# Fitting a minibinder to a fumarylacetoacetate hydrolase family protein

How can a small protein cover a surface where hydrophobic side chains and exposed backbone lie beside charged groups? It must bury the first, hydrogen-bond to the second and accommodate the third. That is the problem for a 67-residue minibinder against a fumarylacetoacetate hydrolase family protein from Enterobacterales.

Target sequence: MFVRFPDSLTAHSAELCKPESSNEFDYEGELAVIMGKHASNVSCDNALQYVAGYSCFMDGSVRDMQYTWFTSGKNWQRTGAFGPWMVTRDEIENPQTLSINTWLNGQRVQHDSTQNMVRSVAELIAYISRFSPLNPGDVIITGSPGGVGKKRTPPLFMQEGDTIEVEISGIGRLSNRVAGLRMIESLHS

Starting binder: MATLVIELFDDGRPPKVVELEVLDDEEVPVVAEGDDFVIYRFRAPAIRSSFEIRLRRGREVRLRIVR

Backbone model:
Amino acid sequence: MFVRFPDSLTAHSAELCKPESSNEFDYEGELAVIMGKHASNVSCDNALQYVAGYSCFMDGSVRDMQYTWFTSGKNWQRTGAFGPWMVTRDEIENPQTLSINTWLNGQRVQHDSTQNMVRSVAELIAYISRFSPLNPGDVIITGSPGGVGKKRTPPLFMQEGDTIEVEISGIGRLSNRVAGLRMIESLHS
Amino acid sequence: MATLVIELFDDGRPPKVVELEVLDDEEVPVVAEGDDFVIYRFRAPAIRSSFEIRLRRGREVRLRIVR
């Protein structure tokens, strides 16, 4: 369970930025939960009523930087992606029955079910809401299945020019092209 | 900031209500329509780019922005 800063995120079909200094830019396909109501100290039995909807998340991770000084290599600019859209909670009767797939250049690299999550969506909401209020629009990323590139033999990492996709049943397929993080000017307008 | 309120009506029952914090910009445009769904675009605090919501057809849906 992890919360990413907005500056680290990009949209469906936009470029997912691989830091130039990294040789270990890894994929993590995840279910994203978007909160729809203010939730504080909510029970597990009631937690799903606070959900607005669900989406896909690519939790791009810089493995060779997180070893040194940070709990996560996930705060680099535009290393995560969210989309392609949110589906409302009524379209997903049970968020623990979804298939999740990650595709790298058309090859399926992760495949699992949300049934196998260590903590269910309801449990995550109940737990987080005890320590920090959840507000409408907040996003919870729920954890990635096995098959991340760092743990493969040989290891498999994303490179410039790759296409990385996350598909979740009942939601859609998030797709991003991996690009190098160049000295790109920030466009504010 | 404003609140997007989505009401989803289901056969005479009280509607299910979905609320999201959005940037207080403009009307919510329809981005795409298909036989089975409509896609709306918003600007949301949680992401720096546009955010899209797909709403399945076959039920009454009301959207409004509340300040």

All structures and outcomes here are computed, and none has been confirmed by experiment. Changes are always in the binder. Each mutant is built on, and compared with, the running best, initially the starting binder.

## K16V/V18F/E52D

On binder strand 2, Lys16 grazes target Arg89 and Asp90, and Val18 rests on target Ala52. On strand 5, Glu52 meets target Trp85 and pairs backbones with Met86. What do these changes do?

Result: The modelled interface improves greatly, and this mutant becomes the running best. Phe18 spans target Gly36, Ala52, Met86 and Thr88, Val16 settles against Arg89 and Asp90, and Asp52 keeps the old contacts. The ring's wider coverage probably helps, though no change is isolated.

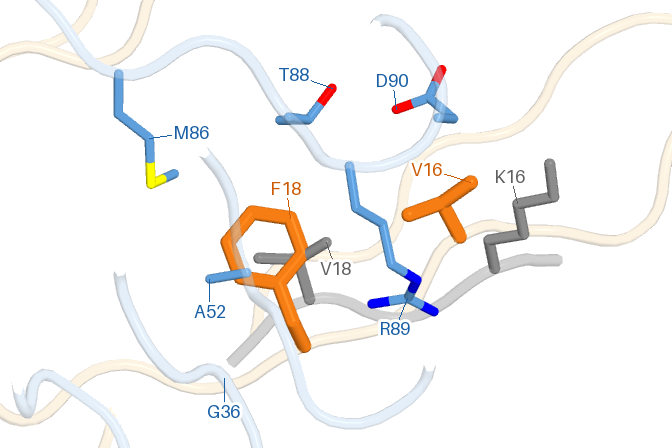
V18F and K16V beside target Gly36, Ala52, Met86, Thr88, Arg89 and Asp90, with old side chains gray, new ones orange and target residues blue. These views use one predicted model apiece and draw its polar contacts as dashes; the text follows the consensus of the predictions, so the two can differ.

## F18V/P29I/F42V

Binder Phe18 covers the patch around target Ala52, while Pro29 in a loop and Phe42 on strand 4 have no lasting target contact. What follows from replacing all three?

Result: The predicted effect is strongly negative. Val18 reaches only target Ala52 and Thr88, and binder Glu19 loses its backbone hydrogen bond to target Gly36. The ring may hold strand 2 down, although the other changes could disturb the fold.

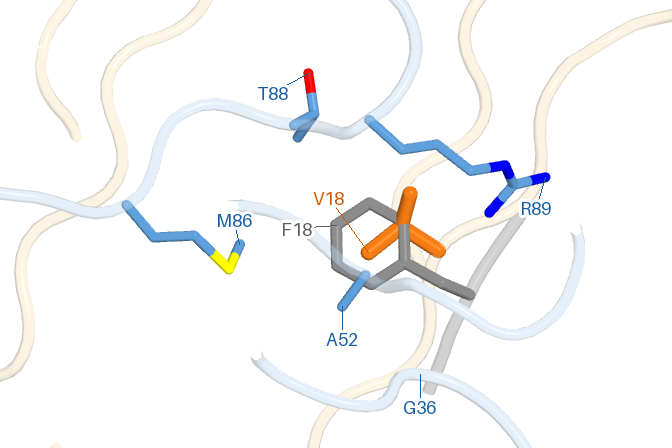
F18V beside target Gly36, Ala52, Met86 and Thr88.

## L8I/R48E/I53L

Binder Leu8, on strand 1, touches target Thr88. On strand 5, Arg48 forms a salt bridge with target Asp7, and Ile53 leans on target Met86. How do two isomer swaps and a charge reversal fare?

Result: The modelled interface holds about level, and the running best stays. Ile8 adds target Asp90, Glu48 meets target Ser8, and Leu53 retains Met86. The salt bridge appears dispensable.

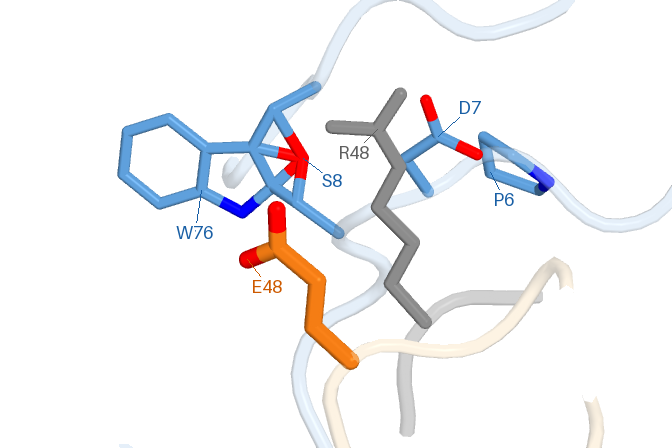
R48E beside target Pro6, Asp7, Ser8 and Trp76.

## V16K/R54W

Binder Val16 lies against target Arg89 and Asp90. Arg54, on strand 5, contacts target Trp85 and the Met86 backbone. What happens with lysine and tryptophan?

Result: The modelled interface deteriorates sharply. Trp54 adds target Val87 and Glu91, but Lys16 puts a positive charge beside Arg89, and binder Phe18 leaves target Met86 and Thr88. Repulsion, added bulk or both may shift the binder.

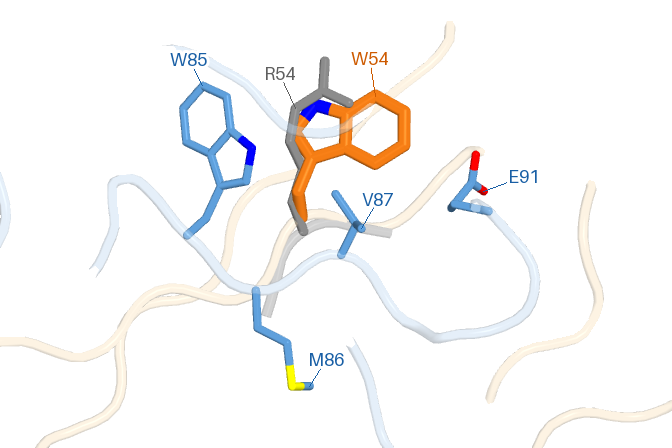
R54W beside target Trp85, Met86, Val87 and Glu91.

## R48G/I53V

Binder Arg48 touches target Pro6 and Asp7, and Ile53 touches target Met86. Does shortening both matter?

Result: The predicted effect is negative. Gly48 only brushes Pro6, while Val53 still meets Met86. Since an earlier mutant tolerates losing Arg48, thinner hydrophobic cover at position 53 is a plausible cause.

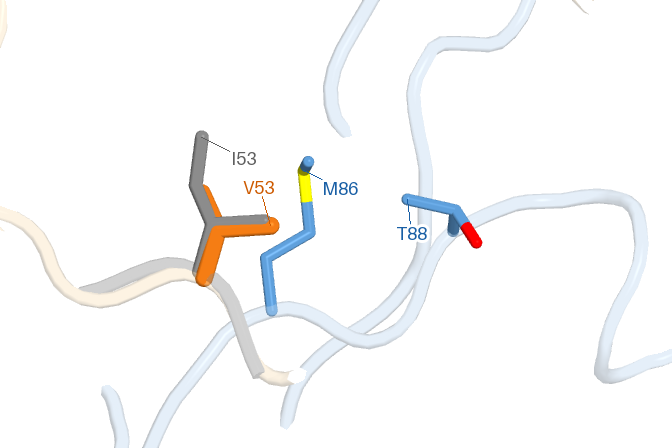
I53V beside target Met86 and Thr88.

## V17T/L20V/R48E

On binder strand 2, the Val17 backbone hydrogen-bonds to target Arg89, and Leu20 skims target Ile34, Met35, Ala52, Pro136 and Gly137. Arg48 pairs with target Asp7. How does this combination do?

Result: The modelled interface deteriorates greatly. Glu48 finds a salt bridge with target Arg78, but Thr17 hardly reaches Arg89 and Val20 makes no stable contact. R48E is tolerated earlier, so suspicion falls on the strand 2 changes.

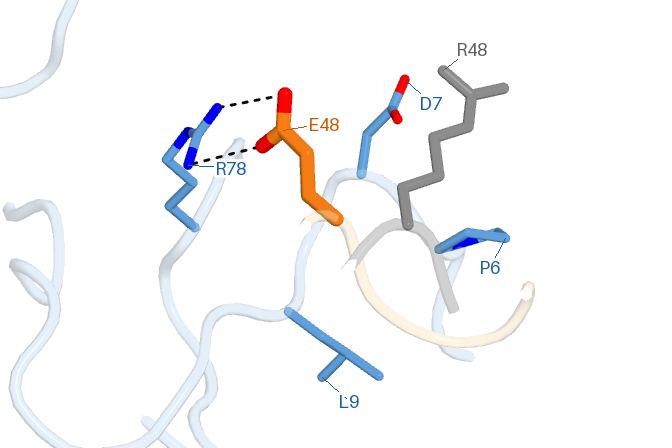
R48E beside target Pro6, Asp7, Leu9 and Arg78.

## V17I/R48G

Binder Val17 bonds through its backbone to target Arg89, and Arg48 bridges to target Asp7. What if the first grows and the second loses its side chain?

Result: The predicted effect is roughly neutral, and neither change is kept. Ile17 grazes target Lys37 and Arg89, Gly48 grazes target Pro6, and binder Arg59 gains a hydrogen bond to target Thr88. This points toward I53V as the liability in R48G/I53V.

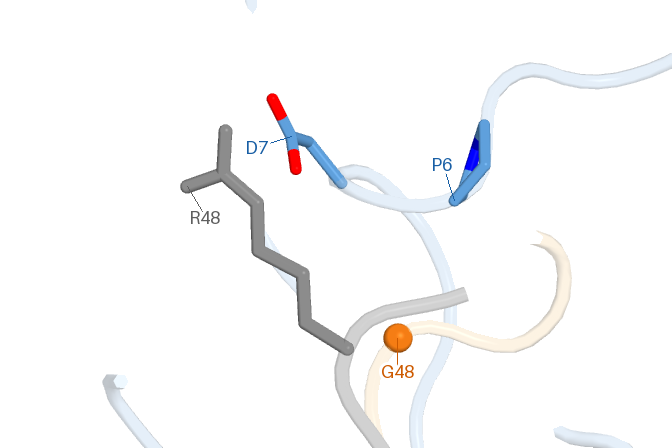
R48G beside target Pro6 and Asp7.

## V17I/E19D/L63F

Binder Val17 bonds to target Arg89, while nearby Glu19 pairs backbones with target Gly36 and touches Pro136. Leu63, on strand 6, lies off the interface. What is the effect?

Result: The modelled interface is essentially unchanged, and the running best stands. Ile17 again makes only light contact, Phe63 stays clear, and Asp19 keeps both interactions. Shortening the acid probably costs little because the hydrogen bond uses its backbone.

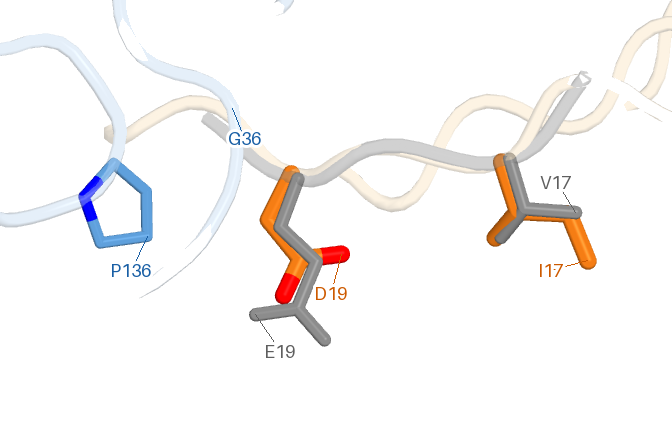
E19D and V17I, with target Gly36 and Pro136.

## V17L/F51Y/R59K

Binder Phe51, on strand 5, sits among target Ile34, Phe82 and Met86. Loop residue Arg59 forms salt bridges with target Asp90 and Glu91, and Val17 bonds to target Arg89. Can close chemical relatives stand in?

Result: The predicted effect is large and negative. Tyr51 trades its hydrophobic contacts for a hydrogen bond to the target Gly137 backbone, Lys59 scarcely reaches the acids, and Leu17 only brushes target Lys37. A hydroxyl may suit that nonpolar patch poorly, but all three changes lose interactions.

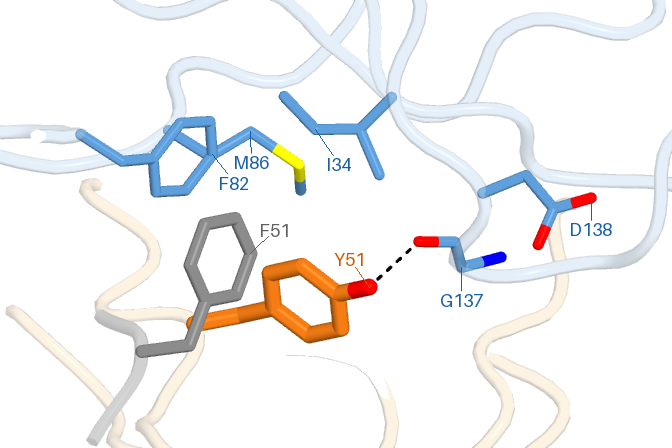
F51Y beside target Ile34, Phe82, Met86 and Gly137.

## E19Q/L20Y

Binder Glu19 pairs with the target Gly36 backbone, and Leu20 lightly contacts the surface around target Ile34. How do an amide and a phenol fare?

Result: A steep deterioration of the modelled interface follows. Tyr20 rests on target Gly137, Gln19 lacks the backbone bond, and binder Phe18 loses target Thr88. The larger residue at 20 may lift strand 2, though the lost charge could also matter.

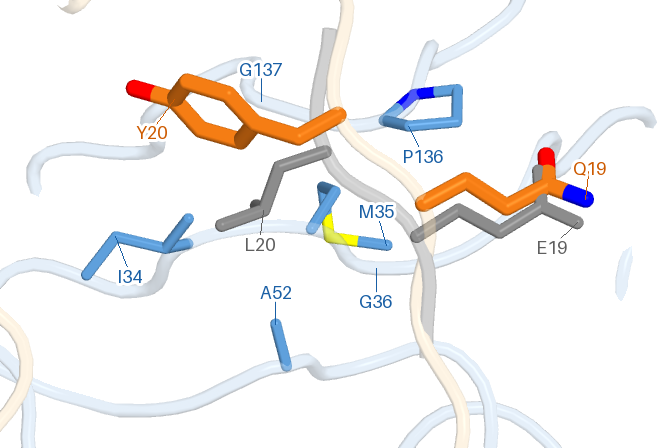
E19Q and L20Y beside target Ile34, Gly36, Pro136 and Gly137.

## V16D/V17D

Binder Val16 and Val17 both engage target Arg89, and Val16 also touches Asp90. What do two acids do here?

Result: The predicted effect is strongly negative. Asp16 forms salt bridges with target Lys37 and Arg89, but Asp17 loses the backbone bond. Aspartate favors strands poorly and is costly to strip of water, which may outweigh the new pairings.

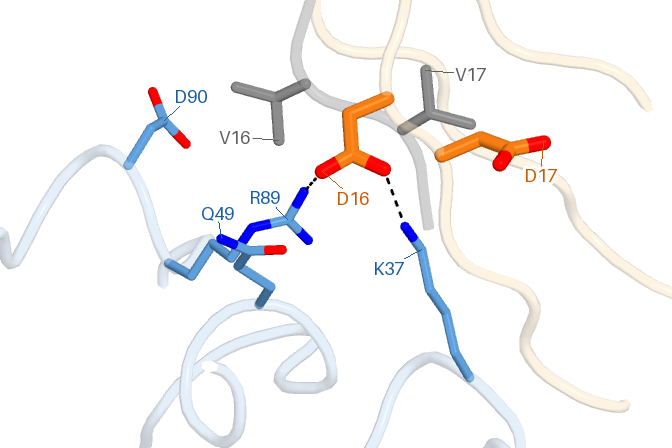
V16D and V17D beside target Lys37, Gln49, Arg89 and Asp90.

## E21L/I47S

Binder Glu21, on strand 2, just reaches target Pro136, and loop residue Ile47 skims target Pro6, Leu9 and Phe82. What comes of making one nonpolar and the other polar?

Result: The modelled interface improves, making this the running best. Both new residues touch the target only lightly, while binder Ala46 settles on Pro6 and binder Arg48 loses its salt bridge. The loop may sit better, but the contacts do not clearly explain the gain.

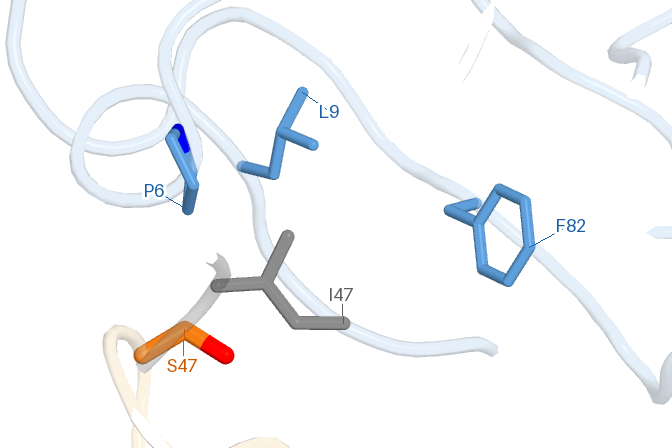
I47S beside target Pro6, Leu9 and Phe82.

## V17I/D24P/I53V

Binder Val17 bonds to target Arg89, Asp24 occupies a loop without lasting target contact, and Ile53 meets target Met86. Which way does this mutant go?

Result: Its predicted effect is negative. Ile17 grazes target Lys37 and Arg89, Pro24 stays clear, and Val53 retains Met86. With V17I tolerated twice, the smaller residue at 53 or the proline is the likelier cause.

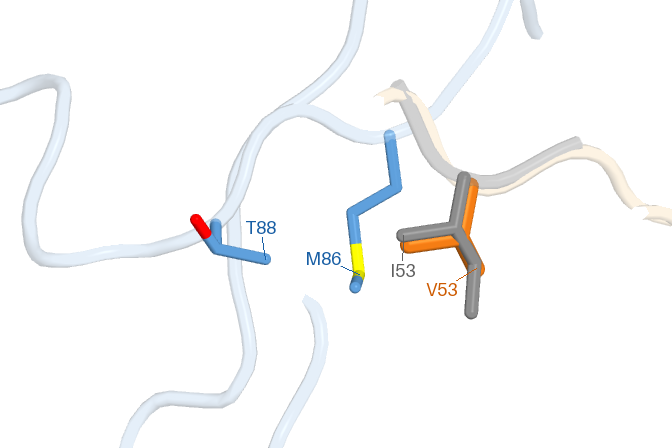
I53V beside target Met86 and Thr88.

## E19S/R54F/L55Y

Binder Glu19 and Arg54 pair backbones with target Gly36 and Met86 respectively, and Leu55, on strand 5, touches target Thr88. What do a serine and two aromatic rings bring?

Result: The modelled interface deteriorates severely. The binder cannot be placed reliably, so contacts offer no explanation. Altering both paired strands together may disrupt their alignment.

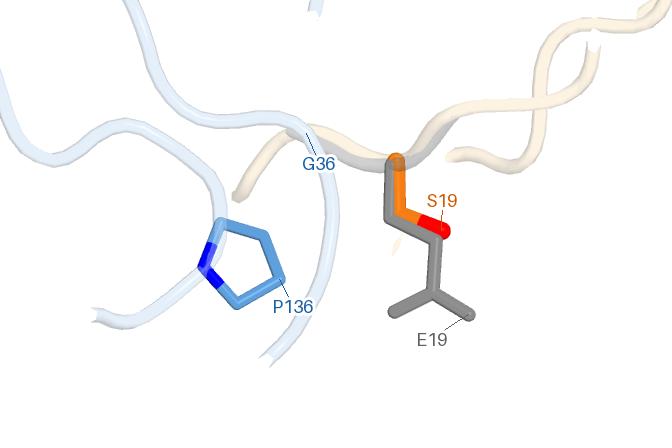
E19S, with target Gly36 and Pro136.

## E19T/I53H/R54N

Binder Glu19 touches target Gly36 and Pro136, while Ile53 and Arg54 cover target Met86 and Trp85. How do three polar replacements fare?

Result: The predicted effect is heavily negative, and no dependable binding arrangement emerges. Histidine may be too polar for Met86 and asparagine too short for Trp85, but no contacts can confirm this.

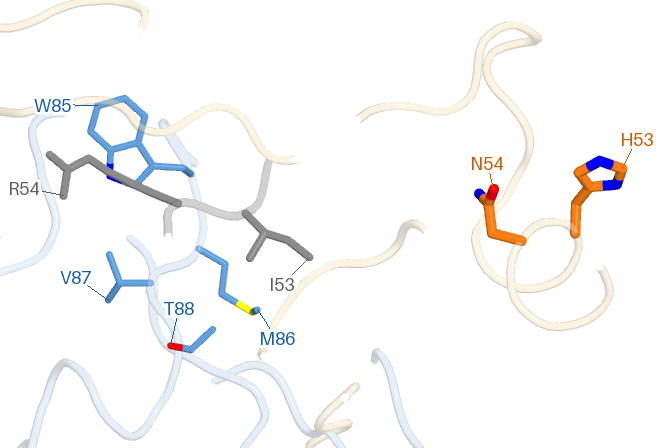
R54N and I53H laid onto the earlier design's pose, beside target Trp85, Met86, Val87 and Thr88.

## F18Y/S49T/R56V

Binder Phe18 spans target Gly36, Ala52, Met86 and Thr88. On strand 5, Ser49 skims target Leu9 to Ala11, and Arg56 bridges to target Asp90 and Glu91. What happens when all three change?

Result: The modelled interface deteriorates greatly. Tyr18 leaves Met86 and Thr88 and hydrogen-bonds to the target Gln49 backbone. Val56 touches Glu91 without salt bridges, and Thr49 remains peripheral. Both the displaced ring and the lost charge are plausible causes.

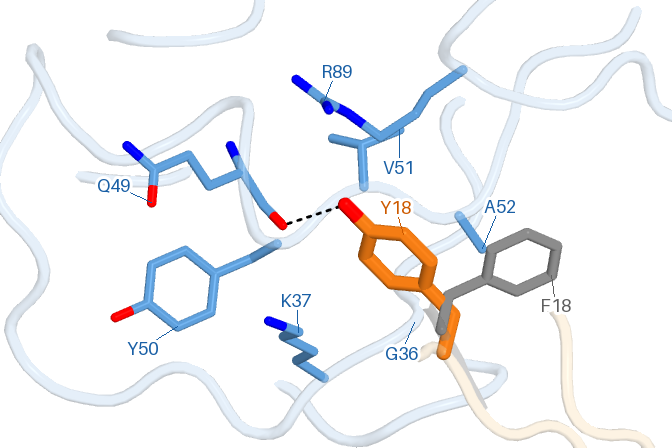
F18Y beside target Gly36, Gln49, Ala52 and Arg89.

## E26S/I53V

Binder Glu26 lies in a loop with no stable target contact, and Ile53 rests against target Met86. What does trimming both do?

Result: The predicted effect is negative. Ser26 stays clear, Val53 still meets Met86, and binder Ala46 leaves target Pro6. Every mutant carrying I53V falls behind, suggesting that the missing carbon matters, although the change is never tested alone.

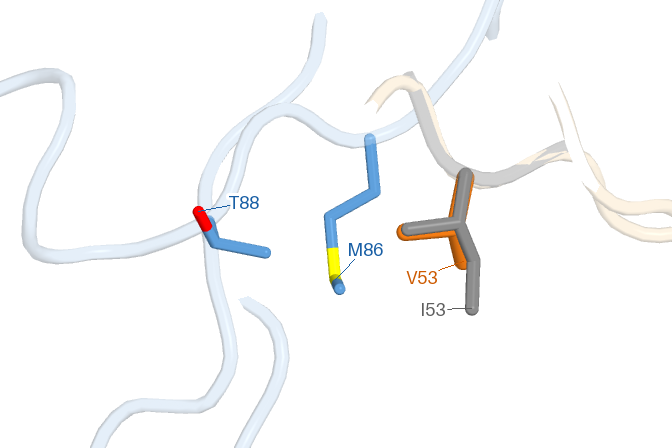
I53V beside target Met86 and Thr88.

## What this target wants from a binder

The best design overall carries K16V/V18F/E21L/I47S/E52D. Its interface is confidently predicted and, as modelled, far better than the starting one.

Final binder: MATLVIELFDDGRPPVVFELLVLDDEEVPVVAEGDDFVIYRFRAPASRSSFDIRLRRGREVRLRIVR

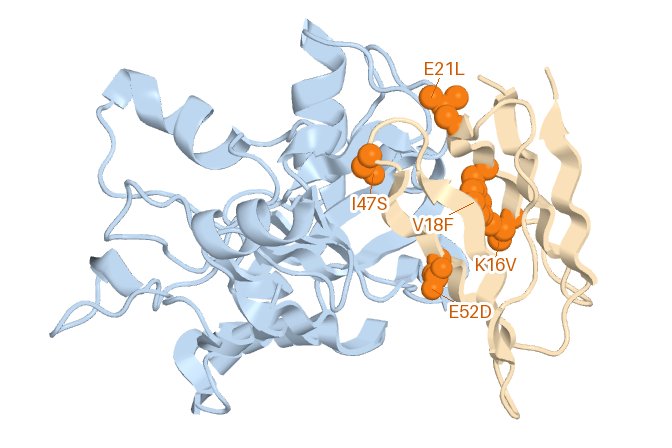
The whole final complex, with the target pale blue, the binder pale orange and side chains that differ from the start as orange spheres.

The predictions favor two binder strands held by backbone hydrogen bonds: position 19 to target Gly36, and positions 52 and 54 to target Met86. Around Met86 they favor hydrophobic binder side chains, with phenylalanine at 18 and 51 and isoleucine or leucine at 53. Strand 2 does best with valine at 16, valine or isoleucine at 17, an acid at 19 and leucine at 20. Binder Arg54 lies along target Trp85, and Arg56 and Arg59 complement target Asp90 and Glu91, whereas the salt bridge from position 48 appears optional.

The predictions disfavor mutants with tyrosine at 18, 20 or 51, charges at 16 or 17, valine at 53, or replacements for the arginines at 54, 56 and 59. These preferences are inferred from combined changes. Across them, a new hydrogen bond or salt bridge does not appear to repay lost hydrophobic contact or backbone pairing.